# Designing a minibinder against archaeal Spt5, swap by swap

This site on the archaeal transcription elongation factor Spt5 poses a mixed chemical problem. A binder has to cover exposed hydrophobic side chains, accommodate the charged residues around them, and satisfy the backbone hydrogen-bonding groups along the edge of a β-strand.

Target sequence: MIHTIRVTSGQEKILSEILMKKARAEKLSVYSIIHVENVKGYLFVESDDENTLVKLIQKVKHVKGFLKQQVTVAEMEKLVKAEKQPALIIEQGDTVEMTSGPFKGERAKVLKIDDAKDEITVELIEVAVPIPVTVKNKTVKLFQKAGTGEDY

Starting binder: SEFERLLEELAKKVGNEEAIEELRKIAERSGEREKALIYFLRKALEYEDAEITELEVREEDGKYKVTIKFSNGEEVTLPLPVN

A model of the two together, with the target as the first chain:
């Protein structure tokens, strides 16, 4: 079984090492801990069951919890393949995170890309009234490729 | 109204009364446009890392484009349909 755990962004590598050491020390049935570099704030843990996962993450700083829904092997393969893509290009339908400006820290869905103007139009998705905004490409970063959630 | 308060705050930062009046006209035509403007202007006014330096409202390709520029060289645009 593969489960997703939520962690503090930026702590993924350190936590993967800490959690693997804990699993060995406590002889927990944890087979792998996977960090997908372009998927920030999450780690993927292969274990026997949910109870093993709970024991693994218990009392570990910077672990925020886990997602109850499991990750299939096929879904895991898609995430790894997306990471190996040369220079992940932001495309229509992708989810981005705003990195500067008044919308910094908000997540948005890409509506349009205008390479000639170096601009991107996104729809803010974490607000009660979704609105489009046009910003410079340098003010966003890829958060999630289309097809890792409910893609159309 | 919240919209008028936001416009009043924006007017203190920019000297472009023509653009402020255009925002009023856009909002009067549609409650959806007013809601979009309220959120957009509120976020721009709440932005602490830079000061608002310019407001620009133009009609381009059948859309209104409301642009706010900041002292750090950043800018954001709210595209709104004309119809």
């Amino acid at each position: 079984m593969i489960h997703t755990i939520r962690v503090t962004s930026g702590q993924e590598k350190i936590l993967s090492e800490i959690l693997m050491k804990k699993a060995r020390a406590e002889k927990l049935s944890v087979y792998s801990i996977i960090h997908v570099e372009n998927v920030k704030g999450y780690l993927f843990v292969e274990s026997d069951d949910e109870n093993t996962l709970v024991k693994l993450i218990q009392k570990v700083k910077h672990v925020k919890g886990f997602l109850k829904q499991q990750v299939t092997v096929a879904e895991m393969e898609k995430l790894v393949k997306a990471e190996k893509q040369p220079a992940l290009i932001i495309e229509q339908g992708d989810t981005v995170e705003m990195t500067s400006g008044p919308f910094k820290g908000e997540r948005a869905k890409v509506l349009k890309i205008d390479d000639a103007k170096d601009e991107i139009t996104v729809e803010l998705i974490e607000v009660a009234v979704p609105i489009p905004v046009t910003v410079k490409n340098k003010t966003v970063k890829l958060f999630q490729k289309a097809g890792t959630g409910e893609d159309y | 109204s919240e919209f008028e308060r936001l416009l009043e705050e924006l007017a203190k930062k920019v000297g472009n009364e023509e653009a402020i009046e255009e925002l009023r006209k856009i909002a009067e035509r549609s409650g959806e446009r007013e809601k979009a403007l309220i959120y957009f202007l509120r976020k721009a006014l709440e932005y602490e890392d830079a000061e608002i330096t310019e407001l620009e409202v133009r009609e381009e390709d059948g859309k209104y484009k409301v642009t706010i520029k900041f002292s750090n060289g950043e800018e954001v645009t709210l595209p709104l349909p004309v119809n």

All structures and outcomes here come from computational prediction, and real binding may differ.

The binder has 83 residues, and every higher residue number below belongs to the target. Its third helix lies against the target's Phe103 and Ile131, while its third strand pairs with the target's backbone at Thr134. Each round is compared with the parent sequence, the best design up to that point.

## Round 1: Lys43→Leu/Tyr47→Phe/Glu75→Ala

The binder's helical Lys43 packs on the target's Pro102 and Phe103 and forms a salt bridge with Glu106. Loop residue Tyr47 covers Gly101 and Pro102, hydrogen bonding to the Gly101 backbone, and strand residue Glu75 rests against Lys136.

The variant ranks far worse, and the model cannot place it reliably on the target. Removing several polar groups at once may be too much, but no single swap can be blamed.

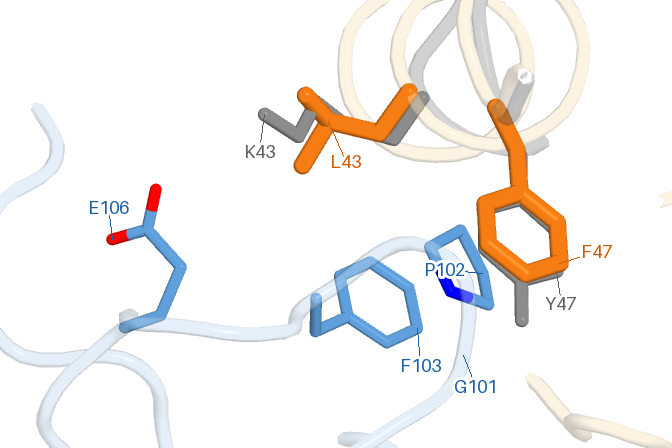
Lys43→Leu and Tyr47→Phe near Gly101, Pro102, Phe103 and Glu106, with old side chains gray, new ones orange and target residues blue. In every panel, a dashed line is a polar contact in that particular model; the text goes by what most predictions agree on, which may be fewer bonds.

## Round 2: Glu74→Tyr

Glu74, on the binder's third strand, hydrogen bonds to the target's Ser100 and the backbone of Gly101.

Predicted binding is stronger, and this becomes the parent sequence. Tyr74 packs across Ser100, Gly101, Pro102 and Thr139. A flat ring probably suits this loop of small residues, covering it without the cost of stripping water from a carboxylate.

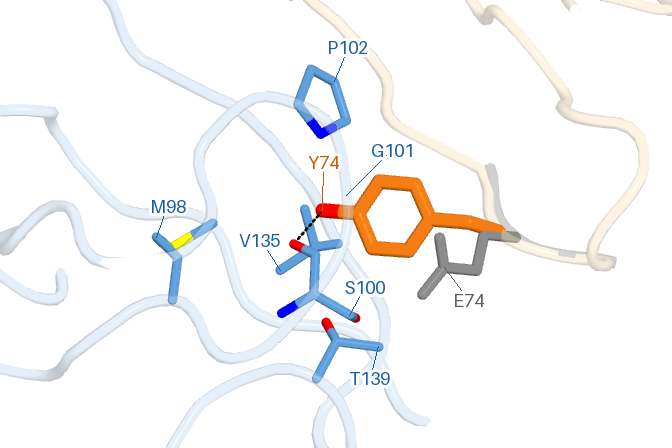
Glu74→Tyr with the target's Ser100, Gly101, Pro102 and Thr139.

## Round 3: Tyr74→Trp

The ring lying on the target's Ser100–Pro102 loop and Thr139 is now enlarged.

Predicted affinity falls sharply, so tyrosine stays. Trp74 keeps those partners, reaches Val135 and hydrogen bonds to Ser100, while elsewhere the binder's Phe40 loses Ile131 and its Glu60 loses a salt bridge to Lys117. The local contacts do not explain the drop, though the bulkier indole may disturb how the binder sits.

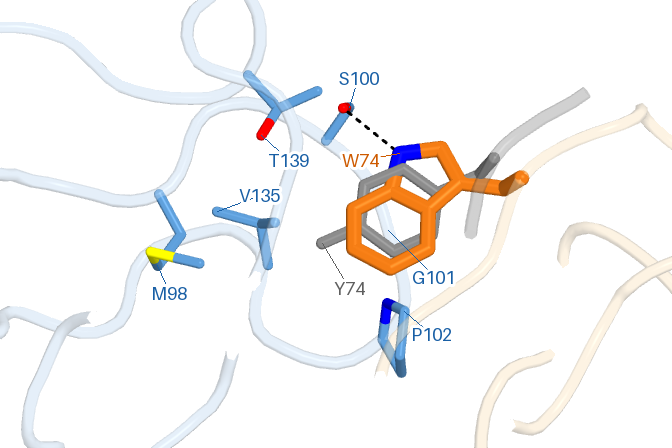
Tyr74→Trp with the target's Ser100, Gly101, Pro102, Val135 and Thr139.

## Round 4: Lys43→Tyr/Tyr47→Arg/Leu78→Met

In the parent sequence, Lys43 contacts the target's Phe103 and Glu106, Tyr47 lies over Gly101 and Pro102, and strand residue Leu78 packs on Ile131 and Pro132.

This is a much poorer predicted binder, with no trustworthy bound arrangement to inspect. As in round 1, positions 43 and 47 change together, so their effects cannot be separated.

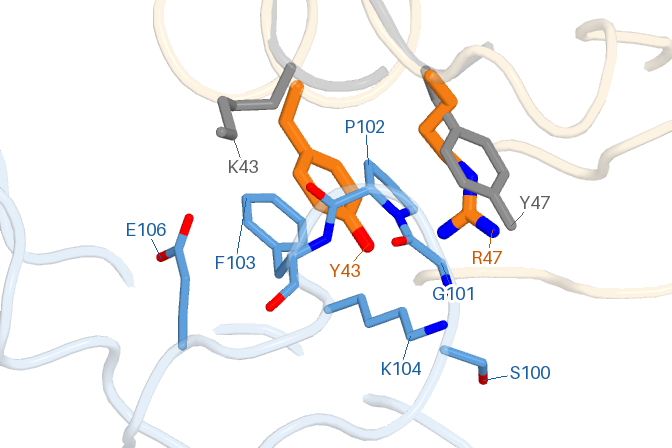
Lys43→Tyr and Tyr47→Arg, overlaid on the parent's pose, near the target's Gly101, Pro102, Phe103 and Glu106.

## Round 5: Gly15→Glu/Arg33→Lys/Ala44→Val

The binder's Gly15, in a loop, and Arg33, on the third helix, have no consistent target contact. Ala44, on the same helix, only grazes Pro102.

The ranking is essentially unchanged, and the swaps are dropped. Glu15 and Lys33 remain clear of the target and Val44 is still marginal, which probably explains the indifference.

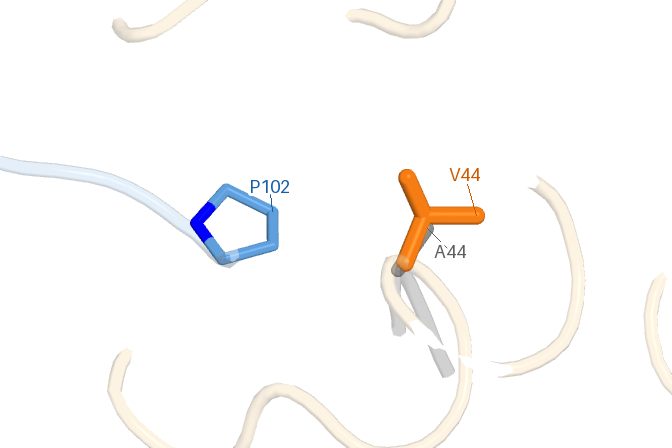
Ala44→Val beside the target's Pro102.

## Round 6: Pro79→Asn

Pro79, at the end of the binder's third strand, packs against the target's Pro132.

The variant outperforms its parent in silico and replaces it. Asn79 makes a backbone-to-backbone hydrogen bond with Pro132, and also hydrogen bonds to Thr134. Proline has no backbone NH to donate, so replacing it plausibly extends the strand pairing, with the side-chain amide adding support. The binder's Lys35 also picks up Val129, although Leu78 loses Ile131.

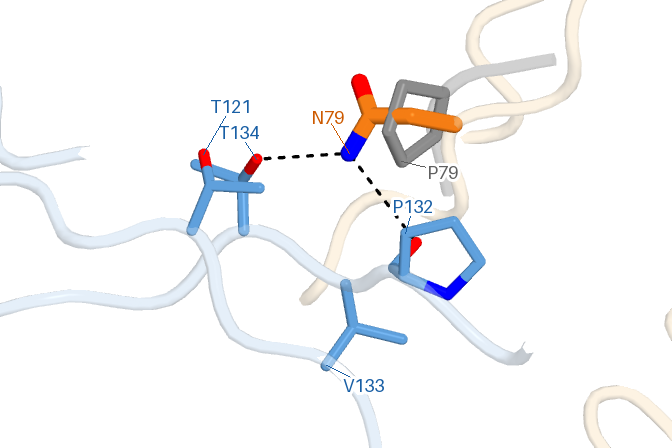
Pro79→Asn along the target's Pro132, Val133 and Thr134.

## Round 7: Lys35→Thr

Lys35, on the binder's third helix, leans on the target's Val129.

Predicted affinity holds level, and lysine stays. Thr35 touches the same valine, suggesting that a little nonpolar surface is enough here.

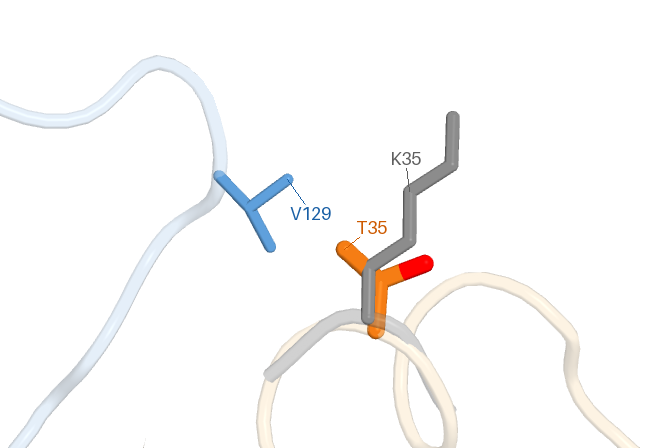
Lys35→Thr beside the target's Val129.

## Round 8: Ala36→Pro/Phe70→Trp/Tyr74→Trp

The binder's helical Ala36 brushes the target's Val129, Pro130 and Ile131. Phe70, on the second strand, packs on Pro102, and Tyr74 covers the Ser100–Pro102 loop and Thr139.

The combination underperforms badly in silico and is discarded. Contacts change little: Trp74 hydrogen bonds to Ser100, and the binder's Glu32 loses Pro130. Trp74 was already costly alone, and proline may strain the helix, but the blame cannot be apportioned.

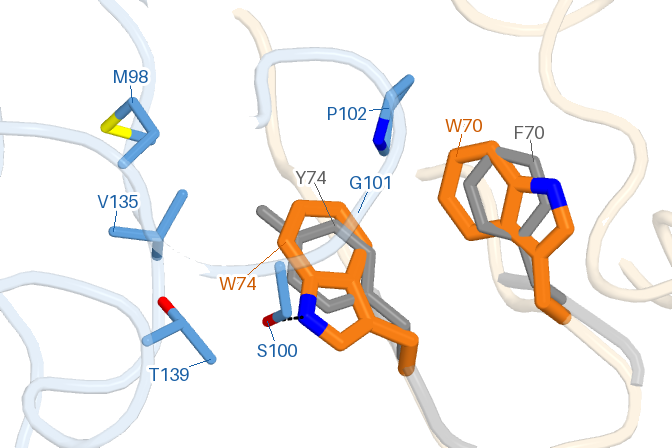
Tyr74→Trp and Phe70→Trp around the target's Ser100, Gly101, Pro102 and Thr139.

## Round 9: Glu75→Lys

The binder's Glu75 now makes only glancing contact with the target's Thr134, Val135 and Lys136.

Reversing the charge leaves predicted binding about the same, and the swap is not kept. Lys75 does form a salt bridge with Glu119, but an exposed ion pair often gains little over contact with water.

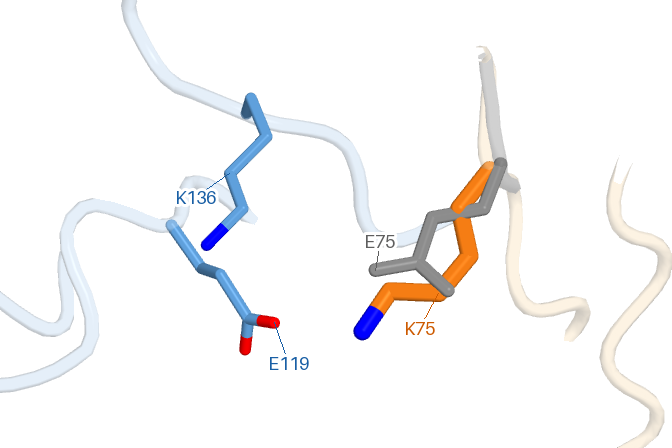
Glu75→Lys near the target's Glu119 and Lys136.

## Round 10: Arg33→Lys/Ala36→Gln/Glu75→Trp

The binder's Arg33 has no steady partner, Ala36 skims the target's Val129–Ile131 loop, and Glu75 skims Thr134–Lys136.

Predicted affinity rises, and all three swaps enter the parent sequence. Gln36 packs on Val129 and Ile131 and hydrogen bonds to the Pro130 backbone. Trp75 spreads over Glu119, Thr134, Val135 and Lys136, while Lys33 stays off the interface. Filling two loosely contacted spots is the likely explanation, though neither swap is tested alone.

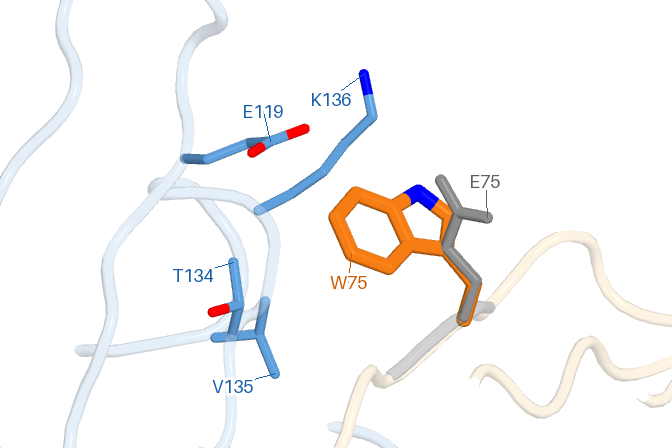
Glu75→Trp against the target's Glu119, Thr134, Val135 and Lys136.

## Round 11: Tyr39→Phe

The binder's helical Tyr39 packs on the target's Phe103, Val127 and Ile131 and hydrogen bonds to Glu106.

The variant ranks about level, so tyrosine remains. Phe39 gives up the hydrogen bond but keeps the packing and adds Leu124. The ring appears to matter more than the hydroxyl.

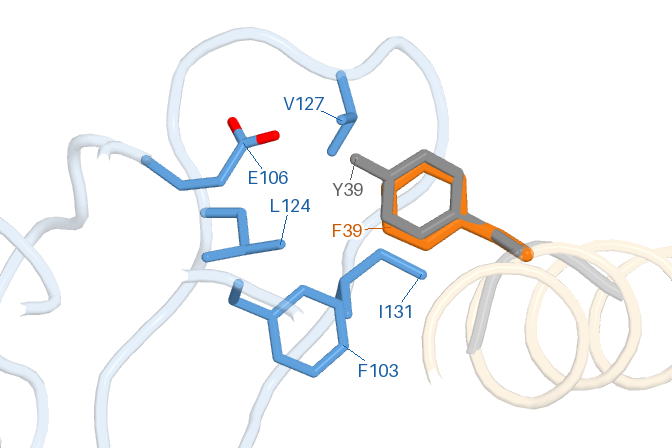
Tyr39→Phe among the target's Phe103, Glu106, Leu124, Val127 and Ile131.

## Round 12: Tyr47→Leu

The binder's Tyr47 rests on the target's Gly101 and Pro102.

Predicted binding barely moves, and the parent stands. Leu47 covers the same residues, so an aromatic ring seems unnecessary.

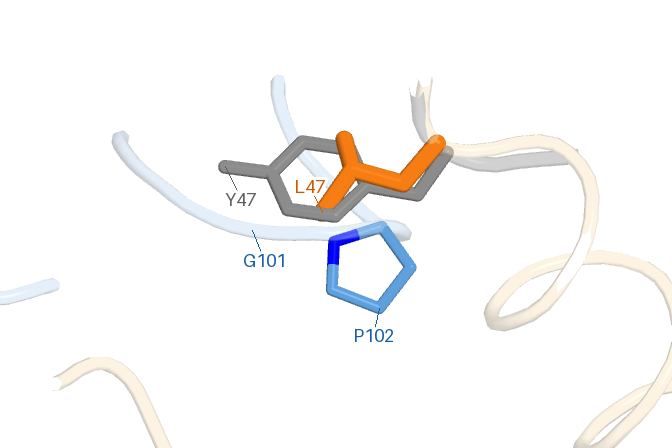
Tyr47→Leu over the target's Gly101 and Pro102.

## Round 13: Tyr47→Gln

The same tyrosine over Gly101 and Pro102 now gives way to a polar amide.

Again the ranking is similar, and the swap is left out. Gln47 preserves the packing, suggesting that this position accepts varied chemistry.

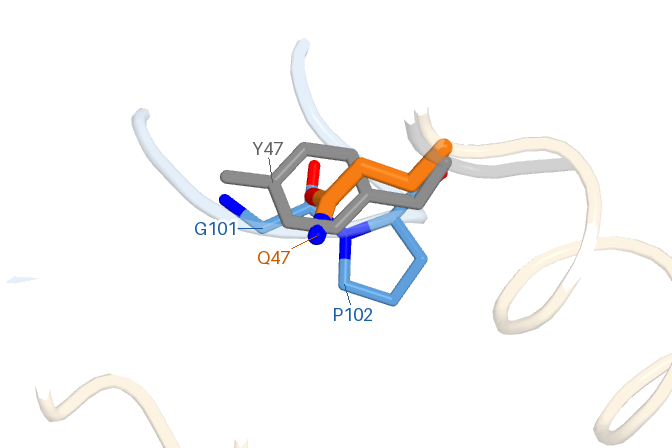
Tyr47→Gln over the target's Gly101 and Pro102.

## Round 14: Lys43→Arg

The binder's Lys43 lies along the target's Pro102 and Phe103, with its charge paired to Glu106.

Arginine gives a comparable predicted binder and is not adopted. It retains the salt bridge and Phe103 contact and hydrogen bonds to the Pro102 backbone, while the binder's Val76 loses Phe103. The two long, basic side chains seem to do much the same job.

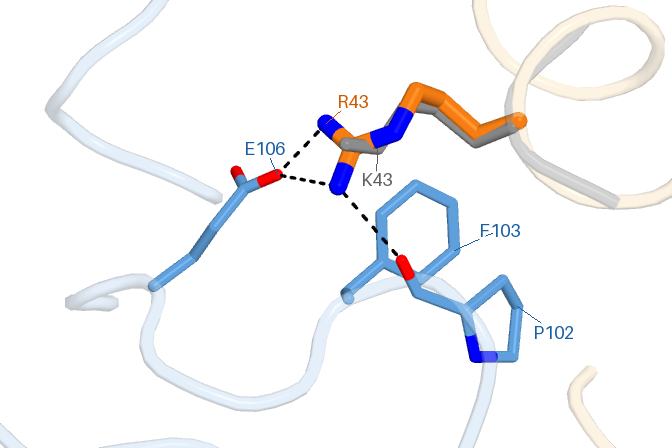
Lys43→Arg with the target's Pro102, Phe103 and Glu106.

## Round 15: Glu32→Leu/Gln36→Asp/Lys43→Phe

On the binder's third helix, Glu32 grazes the target's Pro130, Gln36 engages Val129 through Ile131, and Lys43 contacts Pro102, Phe103 and Glu106.

Predicted binding is weaker, and the set is rejected. Leu32 has no steady contact, Asp36 keeps only Ile131, and Phe43 packs without the salt bridge. The binder's Tyr39 also loses Phe103 and Glu106. Aspartate is shorter than glutamine and cannot ordinarily donate a side-chain hydrogen bond, and phenylalanine offers Glu106 no polar partner, so either could contribute.

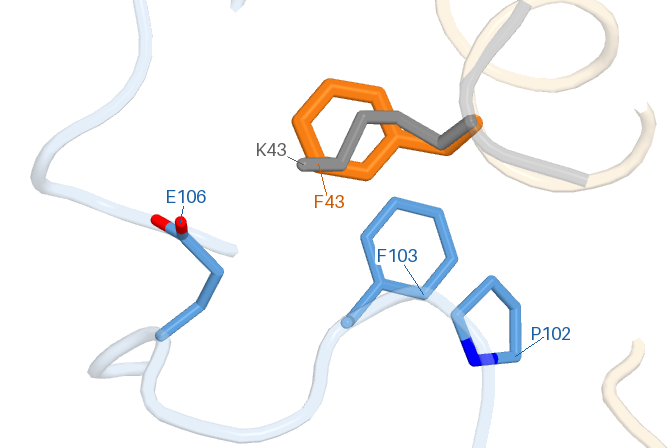
Lys43→Phe with the target's Pro102, Phe103 and Glu106.

## Round 16: Lys43→Gln

This swap removes the charge that pairs the binder's Lys43 with Glu106, beside its packing on Pro102 and Phe103.

Predicted affinity is about unchanged, and lysine is retained. Gln43 packs only on Phe103, so the salt bridge looks dispensable and its loss alone is unlikely to explain rounds 1, 4 and 15.

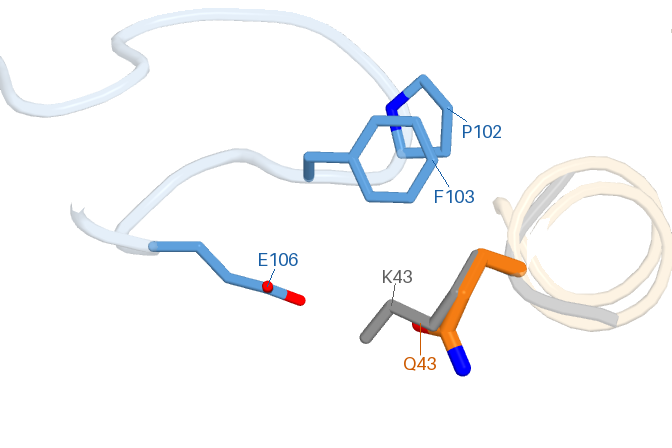
Lys43→Gln with the target's Pro102, Phe103 and Glu106.

## The resulting design

The best design comes from round 10 and carries Arg33→Lys/Ala36→Gln/Glu74→Tyr/Glu75→Trp/Pro79→Asn. It ranks far better than the start, with a confidently predicted interface.

Final binder: SEFERLLEELAKKVGNEEAIEELRKIAERSGEKEKQLIYFLRKALEYEDAEITELEVREEDGKYKVTIKFSNGYWVTLNLPVN

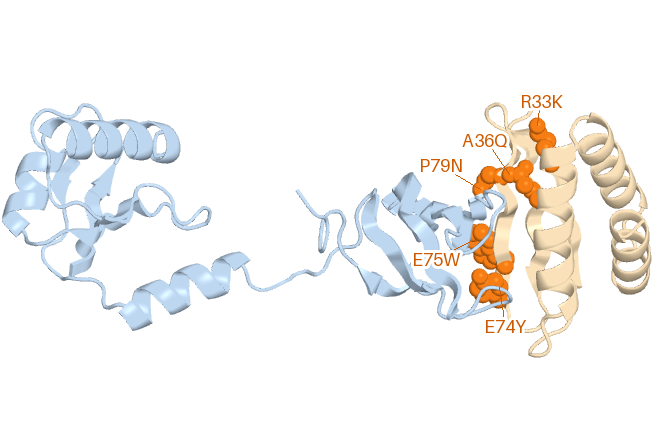
The whole final complex, with the target pale blue, the binder pale orange and the changed side chains as orange spheres.

## What this target wants from a binder

The predictions favor a hydrophobic center beside a paired strand. The binder's Tyr39 (or Phe), Phe40 and Val76 surround the target's Phe103, with Phe70 on Pro102 and Leu78 on Pro132. Thr77 and Asn79 pair with the target's backbone, making asparagine preferable to proline at 79. Position 74 favors tyrosine over both glutamate and tryptophan. Gln36 and Trp75 are favored as part of a set, apparently because they reach surface that the original residues only brush.

Position 43 accepts long side chains with polar tips (Lys, Arg or Gln), 47 accepts Tyr, Leu or Gln, and 35 accepts Lys or Thr. Individual salt bridges offer little predicted benefit. The clearest thing to avoid is Trp74. Leu, Tyr or Phe at 43 and Pro or Asp at 36 also warrant caution, although they appear only in combinations that rank worse.